User: The target is a replication-relaxation family protein from Bacillota: MVYRFRFCLSRHILFLASFSGNRACDRRLKILVDHGYLKRKKILYGIPYLYYLSTSGMRFIHVKAKEENIRIDQIHHDIALLDSLPLLIEKYHFSLSSMTTERELHIEDGFGVRKHHPDLVFQNDNESYAIEIELNLKTKSRLFKNIEDNYLHYDHQIWVVPLAQIKIQNILKESLEKYDNIEVVLLESFMS

The starting binder is a nanobody: DVQLVESGGGLVQPGGSLRLSCAASGRTSSIRAMGWFRQAPGKEREFIGAIAVSSGRTYYALSEKGRFTISRDNSKNTLYLQMNSLRPEDTAVYYCAAVAEDRQRNSDILYWGQGTLVTVSS

Computed backbone of the complex, before any changes:
């Protein structure tokens, strides 16, 4: 499960692997790190260790994946996505097995081409759902293009947005007049 | 629907303190998060900080320098903003906001209060 994301924090692994408690999870993670299947890295002050598969770990689970560089802006985005998963699963009734990550979607893009994909997609009741974590507004035109692209490819598009990002919220609300499959969920609802 | 009423604004001298309150009423059980914004004359509305209802976790805008503290009384559905070491540039209308879950599987809904004026002047 960790390889489906660029990295995980220990709290994400606790949820994803259904450990009974923090100590059991921490003991297992230490064993995997000590045996070289996982690596851990501390990049930002105030953020716990980032856990990710080593080359040996990828071979052990028979996965061939290119390790990408972790940018600082991706750290906050990916943490927000992973923190949102338990409540999104509860709210929209999907499972870890029924979802597809952005990284997995890009596998189909062909060499050297990176198309827009949602952060996460899943199916429920024969309808497709796209999930987007939008922490900051890059440009209005990029946001409009992504909204339109999601409308064309998915039955529903769910945008997880911070309360502070009023411009993003207003753009999504105004876009609902043209694209009736937009749902907005505010990130603060998921913070633990 | 959710109604929000701010109170506690007024005139305060520089260096002083003020506590704002925001009472929530209506469908308060649907509230997932609450927050504070402010708007100075001629400026855009600025985020101050928020609190998640279920966890009680708070967070603040990056520009916030620790002079303001957000808290909430769950039993009264009341949000608070404690403002210390006030400066003239803190003069603004302060708004309470609430994020409520829409049970129709649609978006979260953002409700606003009417605002309360805080003037910091000698």
């Amino acid at each position: 499960m960790v390889y489906r994301f660029r990295f995980c924090l220990s709290r994400h692994i606790l949820f994803l692997a259904s450990f009974s408690g923090n100590r059991a999870c921490d003991r297992r993670l230490k064993i995997l790190v000590d045996h070289g299947y996982l690596k851990r890295k501390k990049i930002l002050y105030g953020i716990p260790y980032l856990y990710y598969l080593s080359t040996s770990g990828m071979r052990f689970i028979h996965v061939k994946a290119k390790e990408e560089n972790i940018r600082i802006d991706q750290i906050h985005h990916d943490i927000a996505l992973l923190d949102s998963l338990p409540l999104l699963i509860e709210k929209y009734h999907f499972s870890l097995s029924s979802m597809t990550t952005e990284r997995e979607l890009h596998i189909e893009d062909g060499f050297g081409v990176r198309k827009h994909h949602p952060d996460l997609v899943f199916q429920n009741d024969n309808e497709s759902y796209a999930i987007e974590i939008e922490l900051n507004l890059k440009t209005k035109s990029r946001l409009f293009k992504n909204i339109e692209d999601n409308y064309l490819h998915y039955d529903h598009q769910i945008w997880v947005v911070p309360l502070a990002q009023i411009k993003i919220q207003n753009i999504l609300k105004e876009s609902l007049e043209k694209y009736d499959n937009i749902e907005v969920v505010l990130l603060e609802s998921f913070m633990s | 629907d959710v109604q929000l009423v701010e109170s506690g604004g007024g005139l305060v001298q520089p260096g002083g303190s003020l506590r704002l309150s925001c009472a929530a009423s209506g469908r308060t059980s649907s509230i997932r998060a609450m927050g504070w914004f402010r708007q100075a004359p001629g400026k855009e509305r600025e985020f101050i900080g928020a609190i998640a209802v279920s966890s009680g976790r708070t967070y603040y805008a990056l520009s916030e320098k620790g002079r303001f503290t957000i808290s909430r009384d769950n039993s009264k559905n009341t949000l608070y903003l404690q403002m210390n070491s006030l400066r003239p540039e803190d003069t603004a209308v302060y708004y309470c906001a609430a994020v409520a879950e829409d049970r129709q599987r649609n978006s979260d809904i953002l409700y606003w209060g009417q605002g309360t004026l805080v003037t910091v002047s000698s």

Where do they meet?

Advisor: The nanobody covers a hydrophobic patch around target Leu163 and Ile166, the strand from Val184 to Leu186, and the C-terminal residues beyond. Numbering runs sequentially along each chain, without an antibody scheme. All structures and binding effects here are computed and would need experiments to confirm.

User: What does V99Y/L110V do to the binder?

Advisor: Both CDR3 residues rest on target Leu163, and Val99 also meets target Leu186. The variant scores far below the start, with no reliable pose. Tyrosine may crowd the patch, or valine may fall short of it.

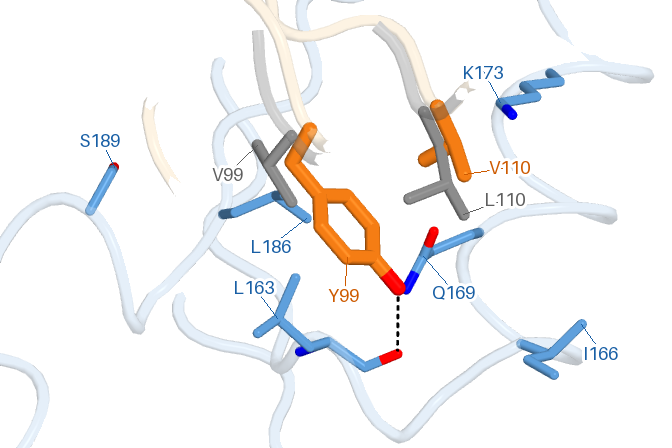
V99Y/L110V near target Leu163 and Leu186, with old side chains gray, new ones orange and target residues blue. Each close-up shows one of several predicted models, with close polar atoms joined by dashes; the discussion ignores those that don't recur across predictions.

User: And S107K/L110I?

Advisor: Binder Ser107 hydrogen-bonds to the backbone of target Val184, while Leu110 touches target Leu163. The modelled interface deteriorates. Ile110 reaches target Leu163 and Leu186, but Lys107 finds no lasting partner, binder Asp108 loses its backbone pairing with Val184, and framework packing thins. A loosened hold on the strand may be responsible.

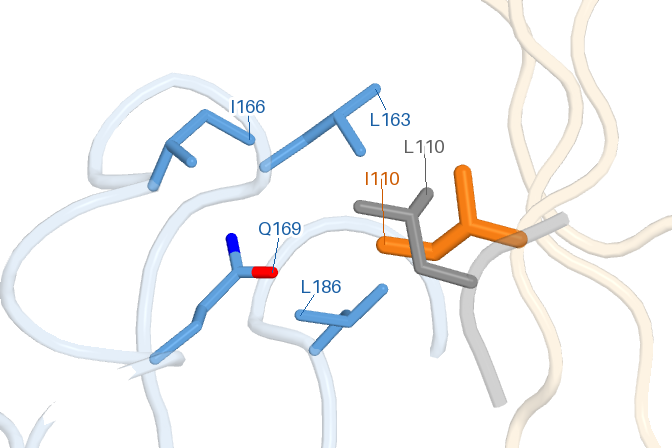
L110I beside target Leu163, Ile166 and Leu186.

User: What about R57N/S107M?

Advisor: Binder Arg57, in CDR2, and Ser107 bond to the target backbone at Ser192 and Val184, respectively. This variant is far less likely to bind, by the model. It has no dependable placement, perhaps because both bonds are disrupted.

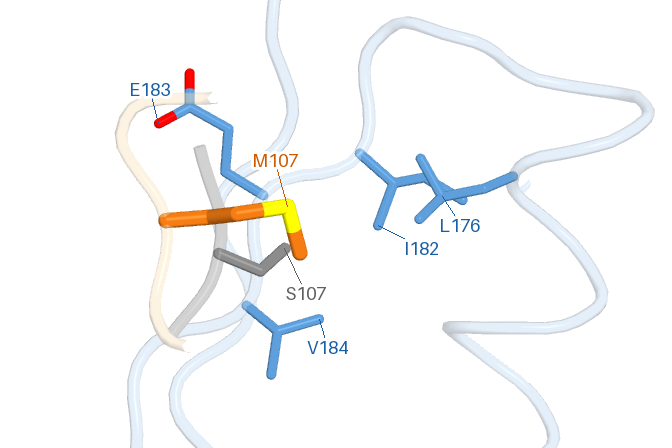
S107M near target Leu176, Ile182 and Val184.

User: How does A52D/S55D fare?

Advisor: In CDR2, Ala52 grazes target Glu188 and Met191, while Ser55 bonds to Met191's backbone and touches target Ser192. The pair is predicted to destabilize the complex greatly. No clear pose emerges; Glu188 plausibly repels the added carboxylates.

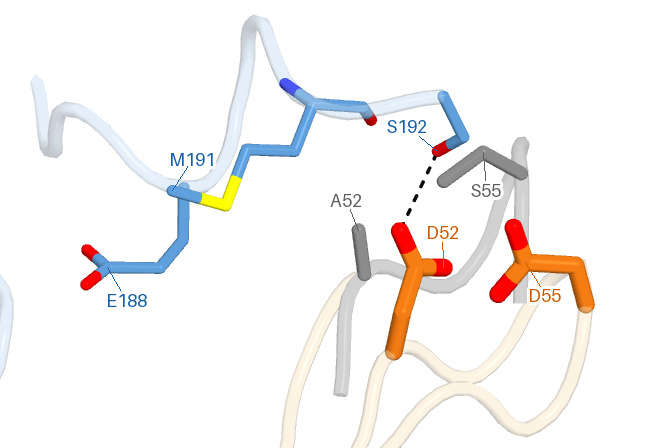
A52D/S55D near target Glu188, Met191 and Ser192.

User: And N106R/D108F?

Advisor: In CDR3, Asn106 brushes target Glu183, and Asp108 lies along target Val184 to Leu186, bonding to their backbone. The modelled interface improves, making this the baseline.

Arg106 forms a salt bridge with Glu183 and takes over the backbone pairing with Val184. Phe108 spans the strand and the target's helical Gln169 and Lys173. Binder Arg57 gains a salt bridge to target Asp83, though near the like-charged target Arg11. Burying an aromatic ring between helix and strand probably helps, but this variant cannot separate the swaps.

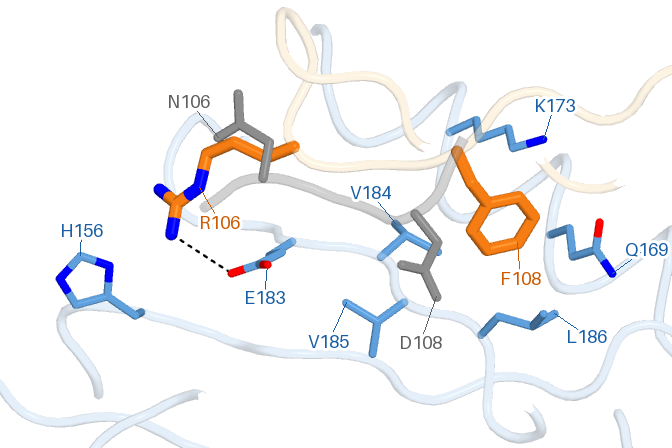
N106R/D108F with target Gln169, Lys173, Glu183 and Val184.

User: What happens with R57I/S107R?

Advisor: Binder Arg57 holds target Asp83 and Ser192, while Ser107 lightly touches target Leu176 and Val184. The variant is expected to be a much weaker binder, and its pose is uncertain. Isoleucine cannot keep the salt bridge, and arginine may be too large at 107.

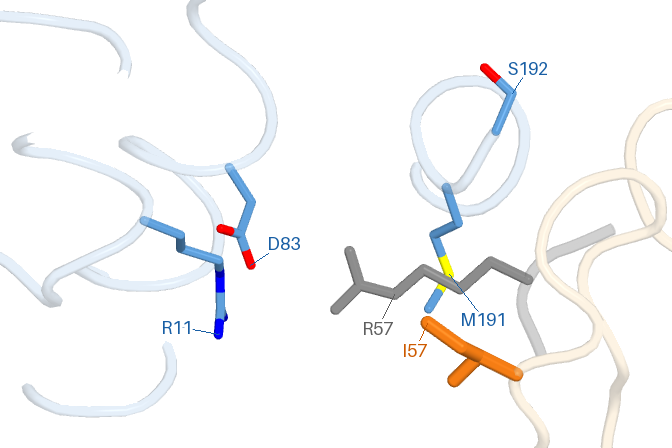
R57I near target Arg11, Asp83 and Ser192.

User: And Y59F?

Advisor: Tyr59, in CDR2, lies against target Glu188 and Met191, bonding to the latter's backbone. The swap is predicted to stabilize the complex and joins the baseline. Phe59 keeps the packing without the bond, suggesting that the hydroxyl costs more to strip of water than it repays.

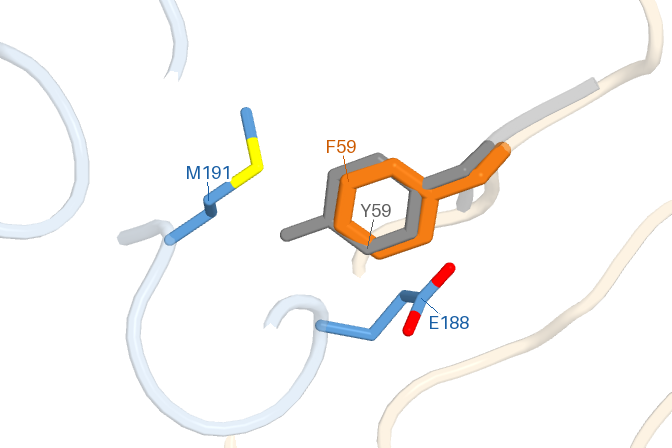
Y59F against target Glu188 and Met191.

User: What does A50S do?

Advisor: Ala50, in CDR2, only skims target Leu163. The variant scores level with the baseline and is not kept. Ser50 bonds to target Glu188, but binder Phe47 loses its packing on Leu163, so the changes may cancel.

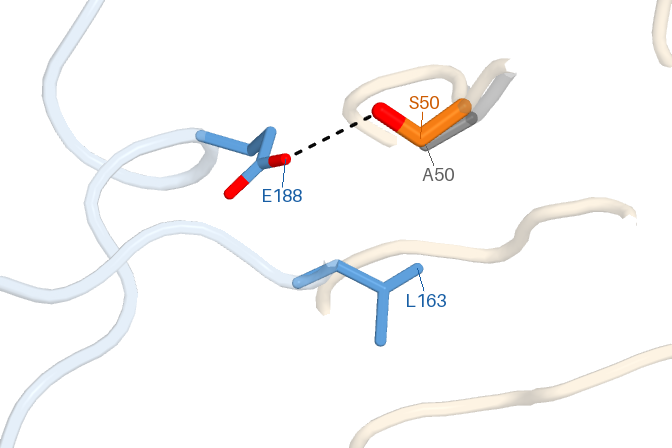
A50S near target Leu163 and Glu188.

User: How about R106N/S107A?

Advisor: Binder Arg106 pairs with the backbone of target Val184, which Ser107 also touches. The modelled interface deteriorates sharply. The binder shifts: Asn106 bonds to target Lys91, Ala107 has no stable contact, and Phe108 leaves target Gln169 and Lys173. The original pair may help position the ring.

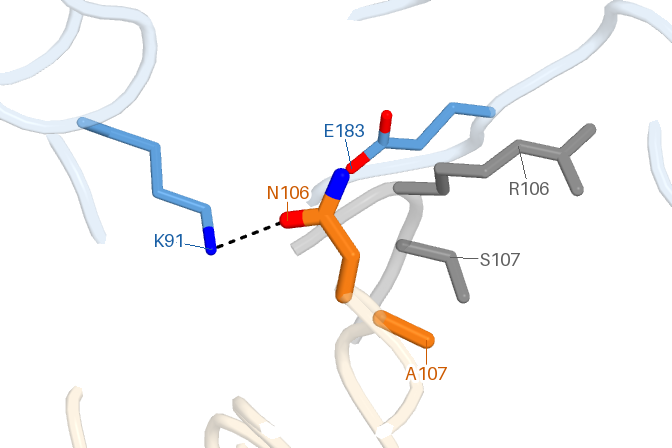
R106N/S107A near target Lys91 and Glu183, with the old binder overlaid on the new pose.

User: And F108D?

Advisor: Binder Phe108 bridges the target's helix and strand. Restoring aspartate scores below the baseline. Asp108 bonds to target Val184, Leu186 and Ser189 but abandons the helix, while binder Arg57 loses its salt bridge and Arg106 its backbone pairing. This lone swap suggests that the ring's broad packing outweighs those polar bonds.

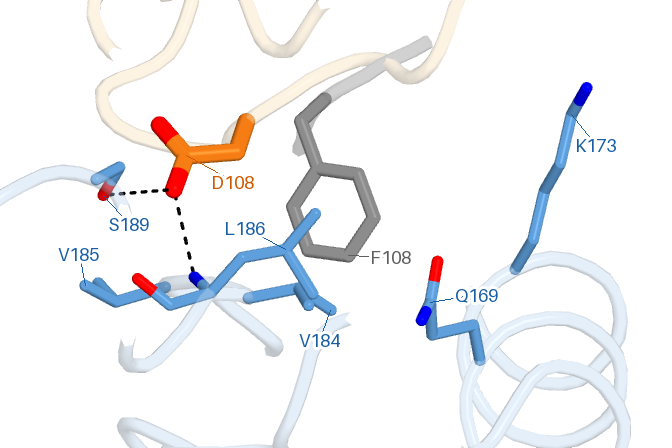
F108D among target Gln169, Lys173, Val184 and Ser189.

User: What about R32W/R57K?

Advisor: Arg32, in CDR1, grazes target Ser189; Arg57 pairs with target Asp83 and leans on Met191. By the model, binding is far less likely, with no trustworthy pose. Lysine keeps the charge, so arginine's reach and shape may matter, or tryptophan may not fit.

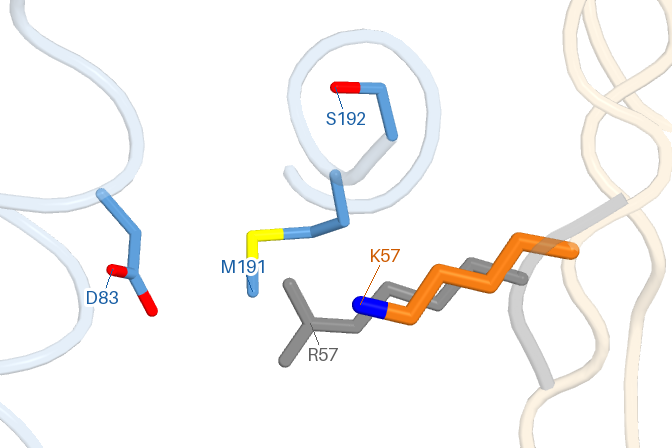
R57K near target Asp83, Met191 and Ser192.

User: And G35I/S107W?

Advisor: Gly35, in CDR1, just reaches target Leu163, and Ser107 sits against target Val184. The variant scores far below the baseline and cannot be placed reliably. Both swaps add bulk, so crowding is plausible at either site.

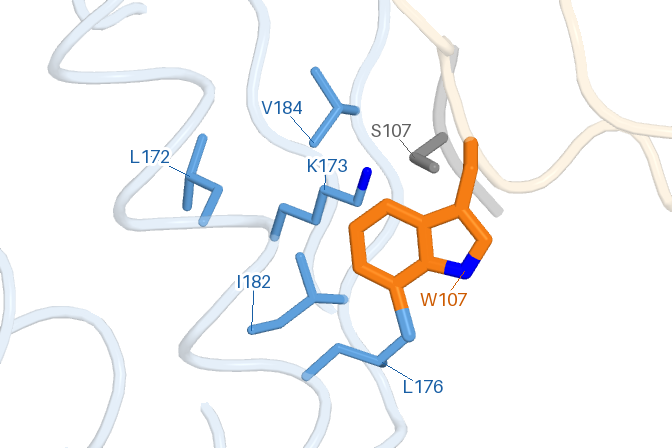
S107W near target Lys173, Leu176 and Val184.

User: How does R106N/F108D fare?

Advisor: Binder Arg106 pairs with target Val184, and Phe108 covers the helix and strand. The variant is expected to be a weaker binder. The pose moves, Asn106 bonds to target Lys91, and Asp108 holds only the strand. The drop is smaller than with R106N/S107A, hinting that losing Ser107 matters there.

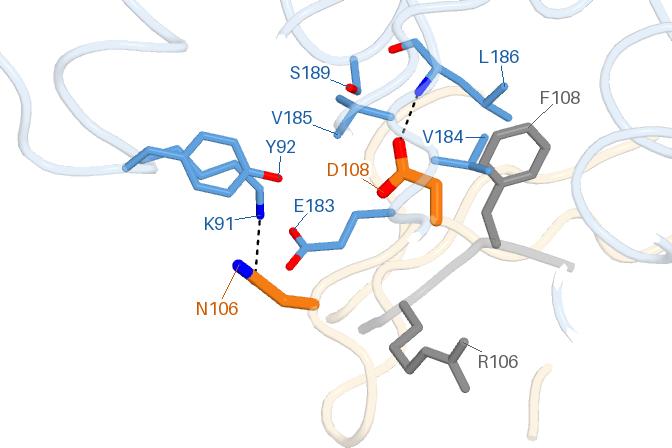
R106N/F108D near target Lys91, Glu183, Val184 and Leu186.

User: And R103P/L110I?

Advisor: In CDR3, Arg103 has no persistent target contact, and Leu110 now only brushes target Leu163, Ile166, Gln169 and Lys173. The variant scores above the baseline and replaces it. Ile110 and binder Val99 settle against Leu163, while Pro103 stays free. Isoleucine may fit the patch better and proline may stiffen the loop, but neither effect is isolated.

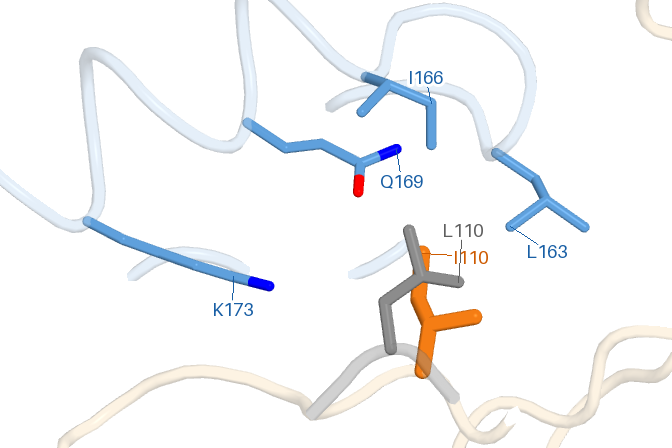
L110I beside target Leu163, Ile166, Gln169 and Lys173.

User: What does F59Y/F108L do?

Advisor: Binder Phe59 touches target Glu188 and Met191, while Phe108 now reaches target Val161 as well as the helix and strand. The pair is predicted to destabilize the complex. Tyr59 packs as before, but Leu108 loses target Val161 and Lys173. The smaller side chain and the restored hydroxyl may both contribute.

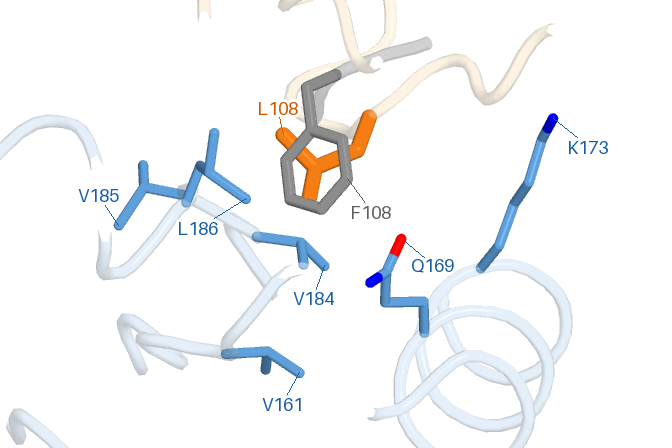
F108L among target Val161, Gln169, Lys173 and Val184.

User: Which design comes out best overall?

Advisor: The one carrying Y59F/R103P/N106R/D108F/L110I, which has a confidently modelled interface and is expected to be a much stronger binder than the start: DVQLVESGGGLVQPGGSLRLSCAASGRTSSIRAMGWFRQAPGKEREFIGAIAVSSGRTFYALSEKGRFTISRDNSKNTLYLQMNSLRPEDTAVYYCAAVAEDPQRRSFIIYWGQGTLVTVSS

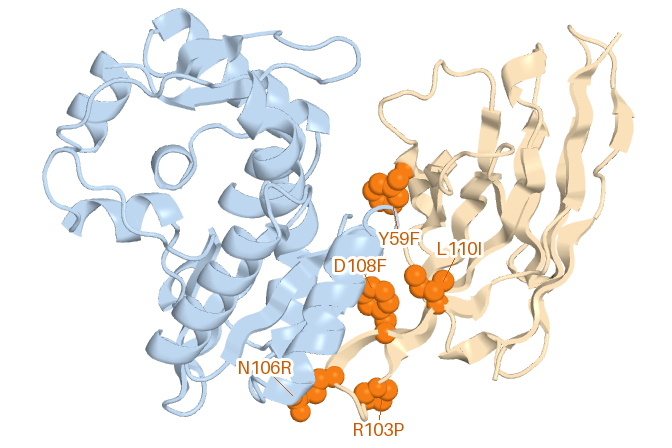
The final complex, with the target pale blue, the binder pale orange and side chains changed from the start as orange spheres.

User: So what does this target want from a binder?

Advisor: The predictions favor an aromatic ring at binder position 108, spanning target Gln169, Lys173 and the Val184 to Leu186 strand, with binder Arg106 pairing along that strand's backbone. They favor hydrophobic cover for target Leu163, supplied by binder Phe37, Phe47, Val99 and Ile110, and phenylalanine over tyrosine at 59, against target Glu188 and Met191. Binder Arg57 and Glu101 add salt bridges to target Asp83 and Lys91, respectively.

They also favor keeping binder Arg57 and the small, polar Ser107, since every variant replacing either scores lower. Acidic residues at binder positions 52 and 55 and added bulk at 32, 35 or 99 look best avoided. All these cautions come from paired swaps, so the blame for any single position remains uncertain.